Designing a minibinder against an isopenicillin N synthase-like dioxygenase domain

We start with a 74-residue minibinder that lays its first strand, the following loop and its second helix against the target, an isopenicillin N synthase-like Fe(2+) 2OG dioxygenase domain-containing protein from Pentapetalae. All structures and outcomes here are computed, and none is measured.

Target: MRDLVKISVRKLGPHLLAPTGSDLRRYGKEGTVFAGYHYDLNFLTIHGRSRFPGLSIWLRNGLKMEVKVPVGCLLIQAGKQIEWLTAGECMAGMHEVVVTNRTTDAIKRALEQKCSLWRVSSTLFAHIASDAVLKPLGHFSESPLASKYPPICAGEYVEQELADINLKGNKGA

Starting design: MRLRARVNGVRESMSLAIYREDGELMIDVETEDGEKRTFNRSEFLEYLRNNGLEDLAEFFEALFEEQEDVFALV

Modelled complex:
Amino acid sequence: MRDLVKISVRKLGPHLLAPTGSDLRRYGKEGTVFAGYHYDLNFLTIHGRSRFPGLSIWLRNGLKMEVKVPVGCLLIQAGKQIEWLTAGECMAGMHEVVVTNRTTDAIKRALEQKCSLWRVSSTLFAHIASDAVLKPLGHFSESPLASKYPPICAGEYVEQELADINLKGNKGA
Amino acid sequence: MRLRARVNGVRESMSLAIYREDGELMIDVETEDGEKRTFNRSEFLEYLRNNGLEDLAEFFEALFEEQEDVFALV
């Protein structure tokens, strides 16, 4: 945690703050997908807590887990950039946001308490400088897996991956 | 800071800048014709409601109320 706080993104300009919201009055049916199965392309993603659950992650062994973030805590997820720097020791995490049975339980409680049914959250996407070269660092360069992570310019990598995702996503959107 | 908001998964990105001026949260909106307007929190919510954008007003009201710690970092 402390070492991650020392990482500066000044070279990338301002951090990307991406608030999201869904009106659970309309979109609160169990199984509704707010963010489909994916991983992040950045360095680290910092998730703020939400009053409504629905975030699931996949562990390296393929086990799916619904995430619970304690009050006073943040969730930090690895993106592809830190995966590159660590030669896969920290892998980008697959995750999704879906209305689950825990979500519908939270909706019932919010209705009883006459609270907002908007599921809101804020996500900070931290990026390594776009002109930096991504490659395994320090002892990670000596890993047997380092060959899976050839050097690549950070900005070029992210732009390529976003273009590929947009093309694939646009066919059925 | 520029903000890319997603509301109910269907809205195109809005061109918003959210920042602090003298400790007050301010929102710059850029219209499609290139005009810029600046609001404080209350004015922004009222602007949205007056323009028939009640869902966005409810979203931002909940966002500002529940995510105040995030906007303290701006």
């Amino acid at each position: 945690m402390r070492d991650l706080v020392k990482i500066s993104v000044r070279k990338l300009g301002p951090h990307l703050l991406a608030p999201t919201g869904s009106d659970l009055r309309r979109y609160g049916k169990e199984g509704t997908v707010f963010a489909g199965y994916h991983y992040d392309l950045n360095f680290l993603t910092i998730h703020g807590r939400s009053r409504f659950p629905g975030l699931s992650i996949w562990l390296r062994n393929g086990l799916k887990m619904e995430v619970k973030v304690p009050v006073g805590c943040l969730l930090i997820q690895a993106g592809k950039q830190i995966e590159w720097l660590t030669a896969g020791e920290c892998m980008a995490g697959m995750h999704e946001v879906v209305v689950t049975n825990r979500t519908t339980d939270a909706i019932k409680r919010a209705l009883e308490q006459k609270c907002s049914l908007w599921r809101v959250s804020s996500t900070l996407f931290a990026h390594i400088a776009s002109d930096a070269v991504l490659k395994p660092l320090g002892h990670f360069s000596e890993s047997p897996l380092a060959s899976k992570y050839p050097p690549i310019c950070a900005g070029e990598y992210v732009e390529q991956e976003l273009a590929d995702i947009n093309l694939k996503g646009n066919k059925g959107a | 800071m520029r903000l890319r908001a997603r509301v109910n998964g269907v809205r195109e990105s809005m061109s918003l800048a959210i920042y602090r001026e003298d400790g007050e949260l301010m929102i710059d909106v850029e219209t499609e014709d290139g005009e810029k307007r600046t609001f404080n929190r209350s004015e922004f919510l009222e602007y949205l409601r007056n323009n028939g954008l009640e869902d966005l007003a409810e979203f931002f009201e909940a966002l500002f109320e529940e995510q105040e710690d995030v906007f303290a970092l701006v």

The binder's strand and loop follow the target strand from Leu17 to Gly21. Its helix covers target Pro19, Trp118 and Val120 and forms salt bridges with Arg25, Arg26 and Arg51. Every edit is to the binder, and each design is compared with the incumbent, the best so far.

How would you characterise the impact of Arg4Pro/Phe59Met/Leu63Trp on the bound state? Strand residue Arg4 only grazes the target. On the helix, Phe59 covers target Pro19 to Gly21, Trp118 and Val120, while Leu63 touches Pro19.

Prediction: The bound state is stabilised, and this becomes the incumbent. In a shifted pose, Pro4 makes no lasting contact and Met59 rests on target Gly21 and Trp118. Trp63 spans Pro19 and Val120 and hydrogen-bonds to Ser122 and the Ser121 backbone. Its reach may help, but this design cannot apportion credit.

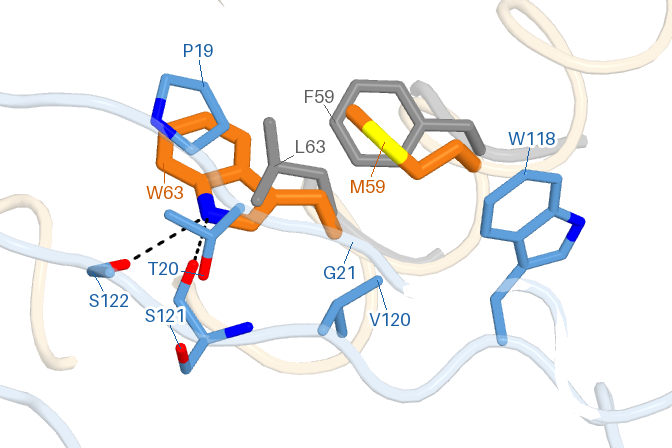
Phe59Met/Leu63Trp near target Pro19, Trp118, Val120 and Ser122, with old side chains gray, new ones orange and target residues blue. The close-ups each come from a single predicted structure, whose polar contacts are dashed; the text follows the consensus of the predictions, so the two can differ.

Does Ile18Phe compromise recognition of the target? Ile18, on the second strand, now touches target Pro19.

Prediction: No, recognition improves, and the edit is kept. Phe18 reaches target Leu17 as well as Pro19, and the pose adjusts so that binder Leu3, Pro4 and Ala5 also engage Leu17. The larger ring probably fills out this nonpolar patch.

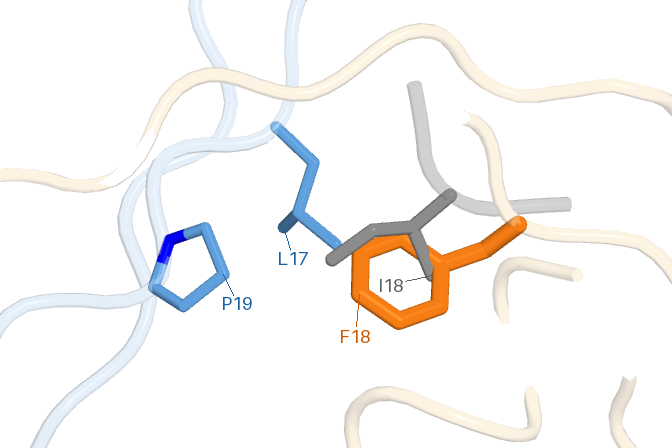
Ile18Phe beside target Leu17 and Pro19.

Would Glu58Arg be a step backward for this binder? On the helix, Glu58 pairs with target Arg25 and both packs against and hydrogen-bonds to Trp118.

Prediction: Yes, binding worsens greatly. Arg58 keeps only the packing, and the pose moves. A positive charge is probably unwelcome so near target Arg25.

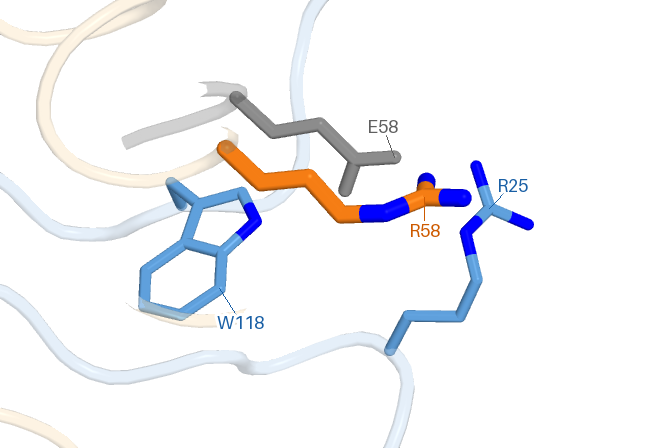
Glu58Arg beside target Arg25 and Trp118.

Is Glu66Gln worth synthesizing if the goal is tighter binding? Helix residue Glu66 forms a salt bridge with target Arg51, touches Val120 and makes a backbone hydrogen bond with Arg49.

Prediction: No, it probably binds far worse. Gln66 still packs on target Arg51 and Val120, but the salt bridge and hydrogen bond vanish as the pose shifts. The side chains are similar in size, which points to charge.

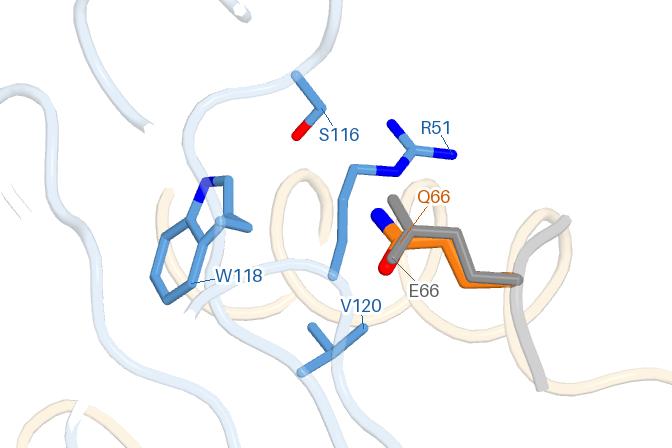
Glu66Gln near target Arg51 and Val120.

What does Glu58Gln do to the bound state? It removes the charge facing target Arg25 from the residue that also contacts Trp118.

Prediction: The bound state is destabilised. Gln58 keeps its hydrogen bond and packing with target Trp118 but loses the salt bridge. Negative beats neutral here, and neutral costs less than positive, as attraction to Arg25 would suggest.

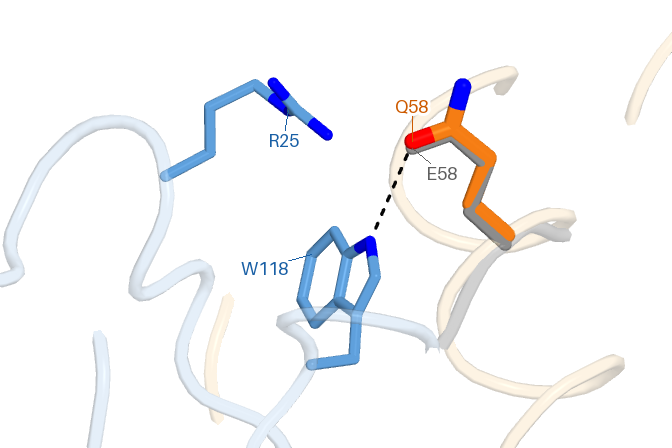
Glu58Gln beside target Arg25 and Trp118.

Does Pro4Arg, restoring the starting residue, compromise recognition? Pro4 makes a backbone hydrogen bond with target Leu17.

Prediction: Yes, severely. Arg4 keeps that bond, but the pose changes and binder Asn8 loses its backbone bonds to target Pro19 and Gly21. Proline's rigidity may hold the strand and loop in register.

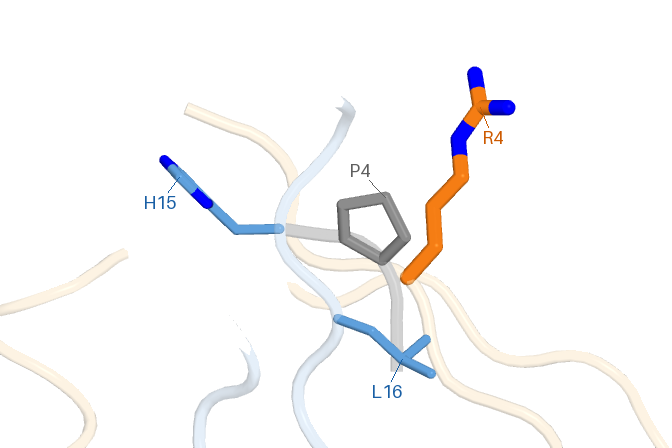
Pro4Arg near target His15 and Leu16.

Would Trp63Phe be a step backward? Trp63 lies across target Leu17, Pro19 and Val120, with hydrogen bonds to Ser121 and Ser122.

Prediction: Yes, a long step back. In an altered pose, Phe63 touches only target Pro19 and Ser122. Being aromatic is apparently not enough, since phenylalanine lacks both the breadth of tryptophan and its ring NH donor.

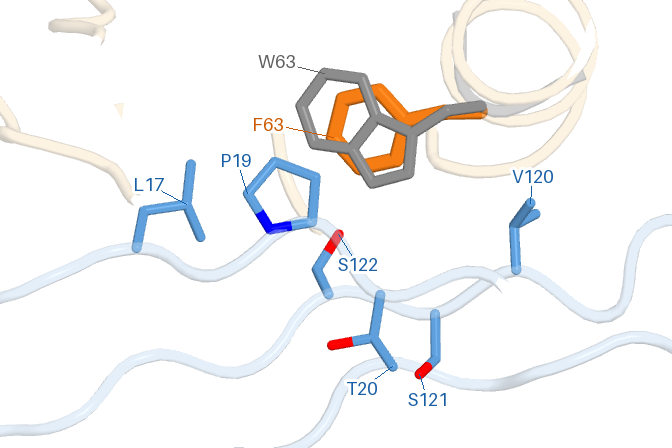
Trp63Phe among target Leu17, Pro19, Val120, Ser121 and Ser122.

Is Asn8Pro worth making for tighter binding? In the loop, Asn8 touches target Thr20 and bonds backbone to backbone with Pro19 and Gly21.

Prediction: No, it probably binds worse. Pro8 rests on target Ala18 and Thr20 without those bonds. Proline has no backbone NH to donate, which may be part of the cost.

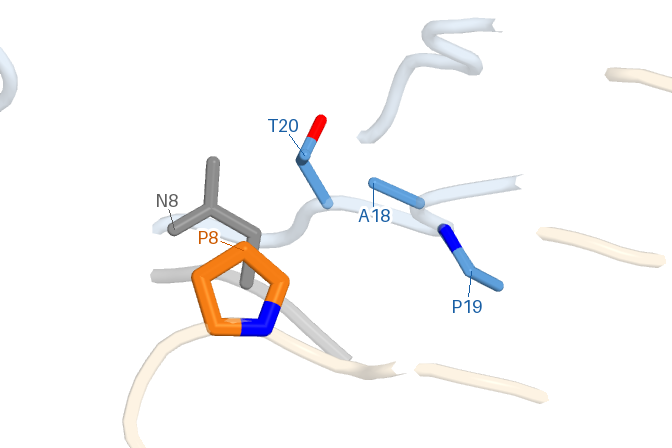
Asn8Pro beside target Ala18, Pro19 and Thr20.

How does Gln67Ser affect the bound state? From the helix, Gln67 packs on target Ser121 and hydrogen-bonds to Ser122 and the Arg49 backbone.

Prediction: The bound state is strongly destabilised. The pose shifts, and Ser67 retains only a bond to target Ser122. Serine is probably too short to bridge to the Arg49 loop.

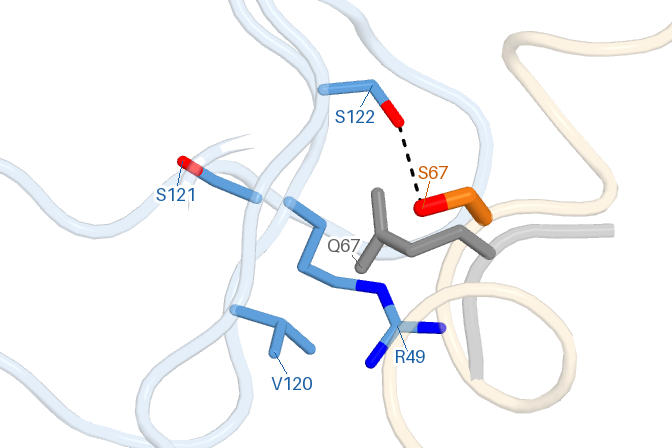
Gln67Ser near target Arg49, Ser121 and Ser122.

Does Val7Thr compromise recognition? Loop residue Val7 only brushes target Pro19.

Prediction: Yes, severely, and no reliable pose emerges. So slight a contact does not explain this, though a hydroxyl in place of a methyl might unsettle the binder's own loop.

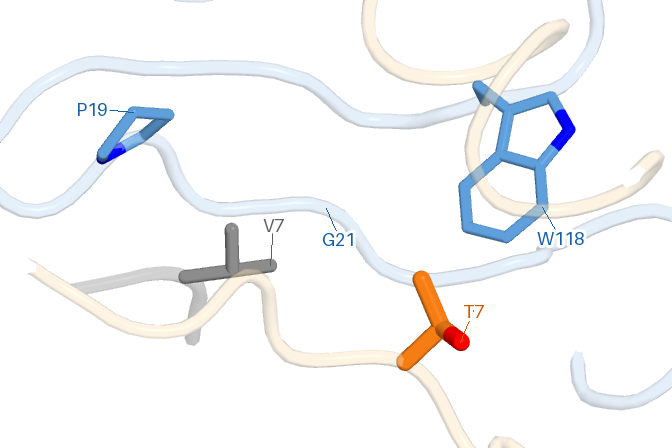
Val7Thr laid onto the incumbent's pose, near target Pro19, Gly21 and Trp118.

Would Arg6Gln/Phe18Met/Asp55His be a step backward? Loop residue Arg6 pairs with target Asp3, lies near Lys6, touches Leu16 and bonds to the Leu17 backbone. Phe18 covers target Leu17 and Pro19. Helix residue Asp55 pairs with target Arg26, touches Trp118 and sits near Asp23.

Prediction: Yes, binding worsens greatly. Gln6 and Met18 hardly reach the target in the shifted pose, while His55 trades the salt bridge for a hydrogen bond to target Asp23. The losses probably outweigh that gain, but no single edit can be blamed.

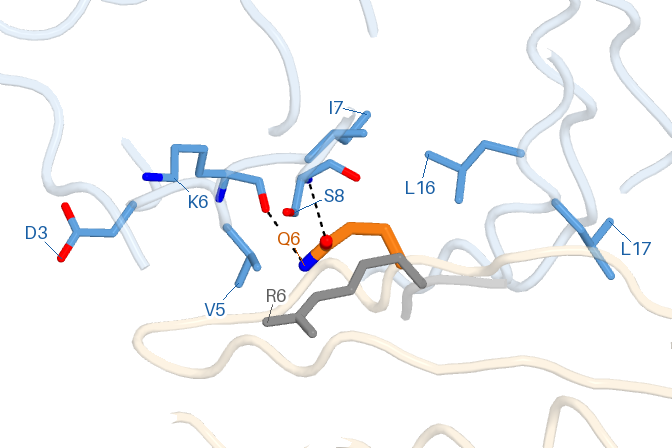
Arg6Gln near target Asp3, Val5, Lys6, Leu16 and Leu17.

Is Leu3Val/Asp55Tyr/Glu58Val worth synthesizing? Strand residue Leu3 touches target His15 and Leu17, while Asp55 and Glu58 pair with target Arg26 and Arg25.

Prediction: No, it probably binds far worse, and it finds no dependable pose. Removing both acids from beside the arginines is a plausible cause, though the shorter Val3 may contribute.

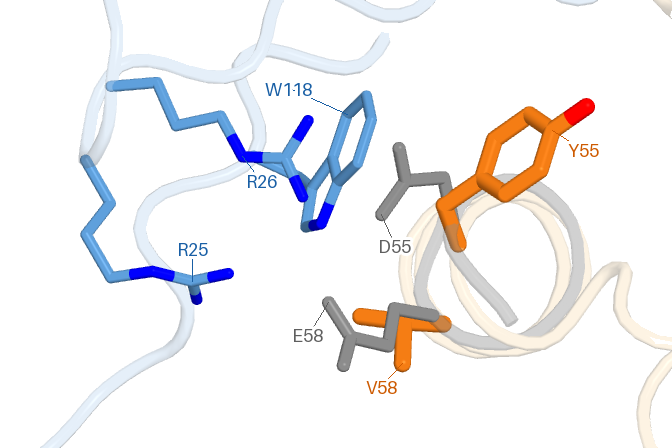
Asp55Tyr/Glu58Val laid onto the incumbent's pose, near target Arg25, Arg26 and Trp118.

What is the impact of Arg6Leu on the bound state? This time only the residue contacting target Asp3, Leu16 and Leu17 changes.

Prediction: The bound state is strongly destabilised. Leu6 merely skims target Leu16 and Leu17, and binder Asn8 slips from Pro19 and Thr20. As with glutamine, the salt bridge and backbone bond go, suggesting that arginine helps position the loop.

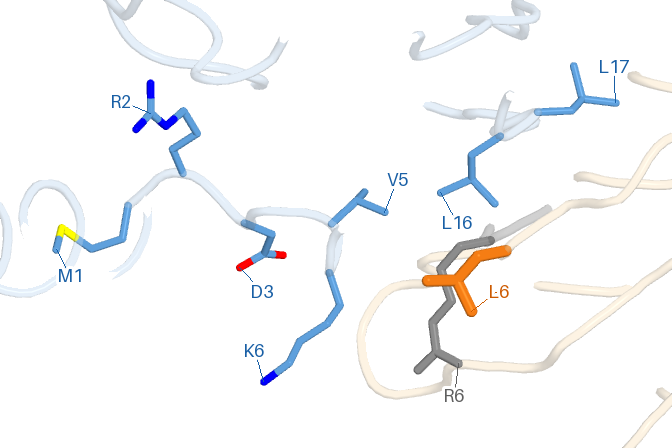
Arg6Leu near target Asp3, Leu16 and Leu17.

Does Phe18Tyr compromise recognition? It adds a hydroxyl to the ring covering target Leu17 and Pro19.

Prediction: Yes, recognition is compromised. Tyr18 keeps that packing and gains a hydrogen bond with target His15, but binder residues 4 to 6 lose their hold on Leu17. Accommodating the hydroxyl seems to displace the strand.

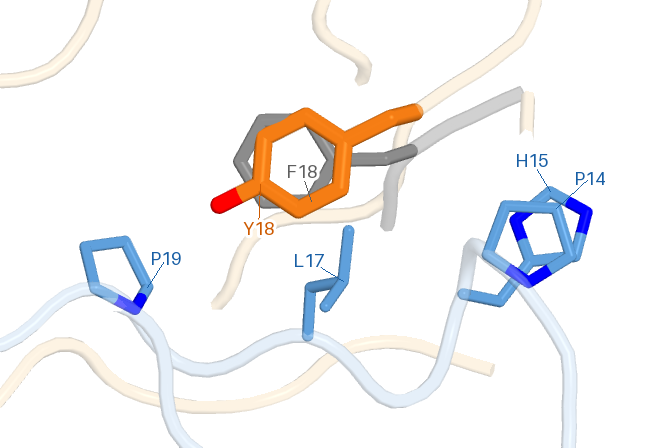
Phe18Tyr beside target His15, Leu17 and Pro19.

Would Arg11Tyr/Phe60Asn/Glu66Ser be a step backward? Loop residue Arg11 lies near the like-charged target Arg26. On the helix, Phe60 touches target Pro19 and Glu66 pairs with Arg51.

Prediction: Yes, a long one, with no trustworthy pose. Any relief of repulsion is probably outweighed by losing nonpolar packing and a salt bridge, though the effects cannot be separated.

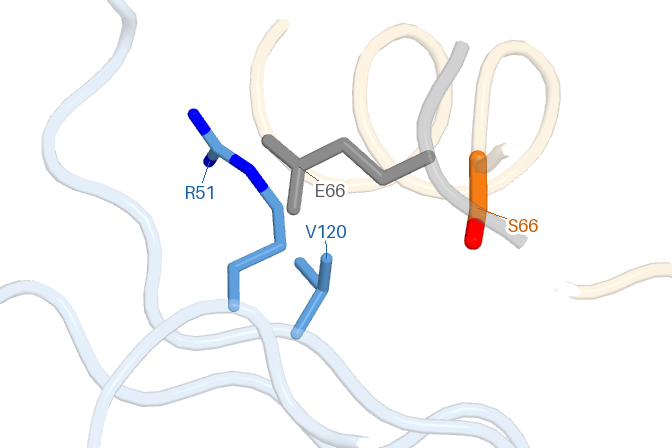
Glu66Ser near target Arg51 and Val120.

Is Ala62Leu worth synthesizing for tighter binding? Helix residue Ala62 touches target Val120.

Prediction: Yes, likely worth it, and it becomes the incumbent. Leu62 reaches target Trp118 as well as Val120, probably filling space that alanine leaves open. Farther along the helix, Asp69 gains a hydrogen bond to the backbone of target Gly72, and Leu73 meets target Ile46.

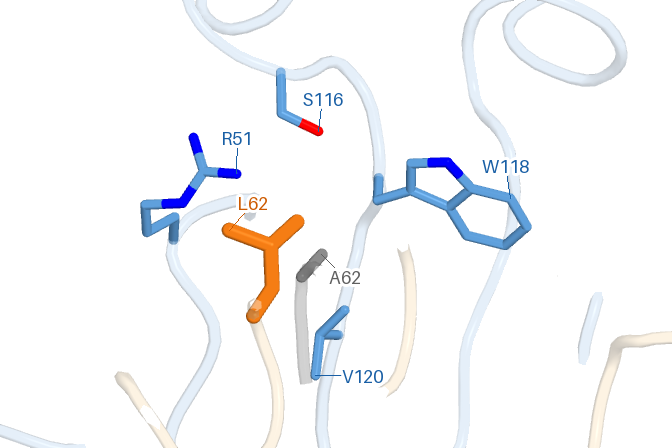
Ala62Leu near target Trp118 and Val120.

How would you characterise the effect of Leu3Ser/Met59Asp/Asp69Leu? Leu3 touches target His15, Leu17 and Leu124, Met59 covers Pro19 to Gly21 and Trp118, and Asp69 bonds to Gly72.

Prediction: The bound state is strongly destabilised, leaving no reliable pose. Each edit mismatches its site, with polar groups replacing nonpolar packing and leucine replacing a hydrogen-bonding side chain. Any of them could be responsible.

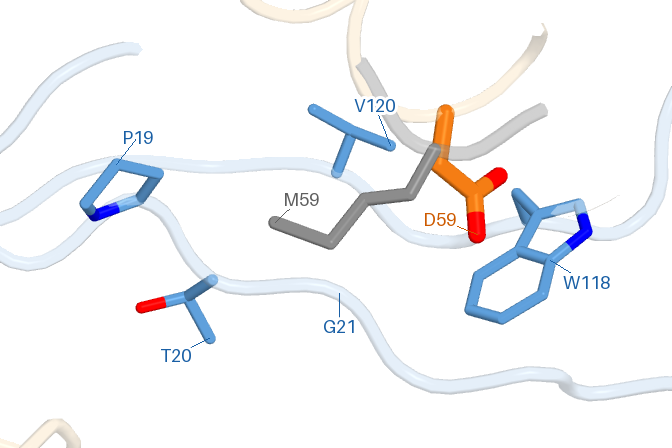
Met59Asp laid onto the incumbent's pose, near target Pro19, Thr20, Gly21 and Trp118.

Does Asn8Ser compromise recognition? Asn8 still touches target Thr20 and makes backbone bonds with Pro19 and Gly21.

Prediction: Yes, severely. Ser8 keeps all these contacts, so they do not explain the result. With both proline and serine faring worse, asparagine may help shape the loop itself.

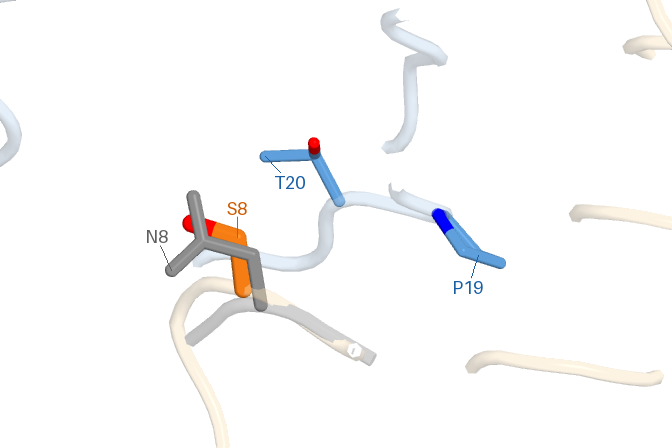
Asn8Ser beside target Pro19 and Thr20.

The best design overall carries Arg4Pro/Ile18Phe/Phe59Met/Ala62Leu/Leu63Trp. It is predicted to bind far better than the start, with a confidently modelled interface.

Final design: MRLPARVNGVRESMSLAFYREDGELMIDVETEDGEKRTFNRSEFLEYLRNNGLEDLAEMFELWFEEQEDVFALV

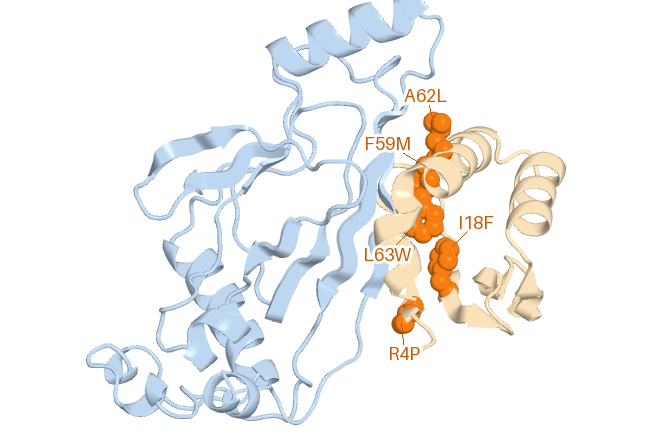
The final complex, with the target pale blue, the binder pale orange and side chains that differ from the start as orange spheres.

What does this target want from a binder? The predictions favor nonpolar cover over target Leu17, Pro19, Trp118 and Val120, supplied by binder Phe18, Leu62 and Trp63, alongside Leu3, Met59 and Phe60, whose individual roles are untested. They favor backbone pairing along the target strand, with binder Pro4, Arg6, Val7 and Asn8 preserved. Target Ser121, Ser122 and the Arg49 backbone suit side chains that reach far and hydrogen-bond, as binder Trp63 and Gln67 do. Facing the target's arginines, the predictions favor acids at binder positions 58 and 66, and perhaps 55.

They disfavor neutralising those acids or reversing the charge at 58, shortening 63 or 67, and adding a hydroxyl at 7 or 18. Even a swap that keeps a residue's contacts, as at 8, can weaken predicted binding.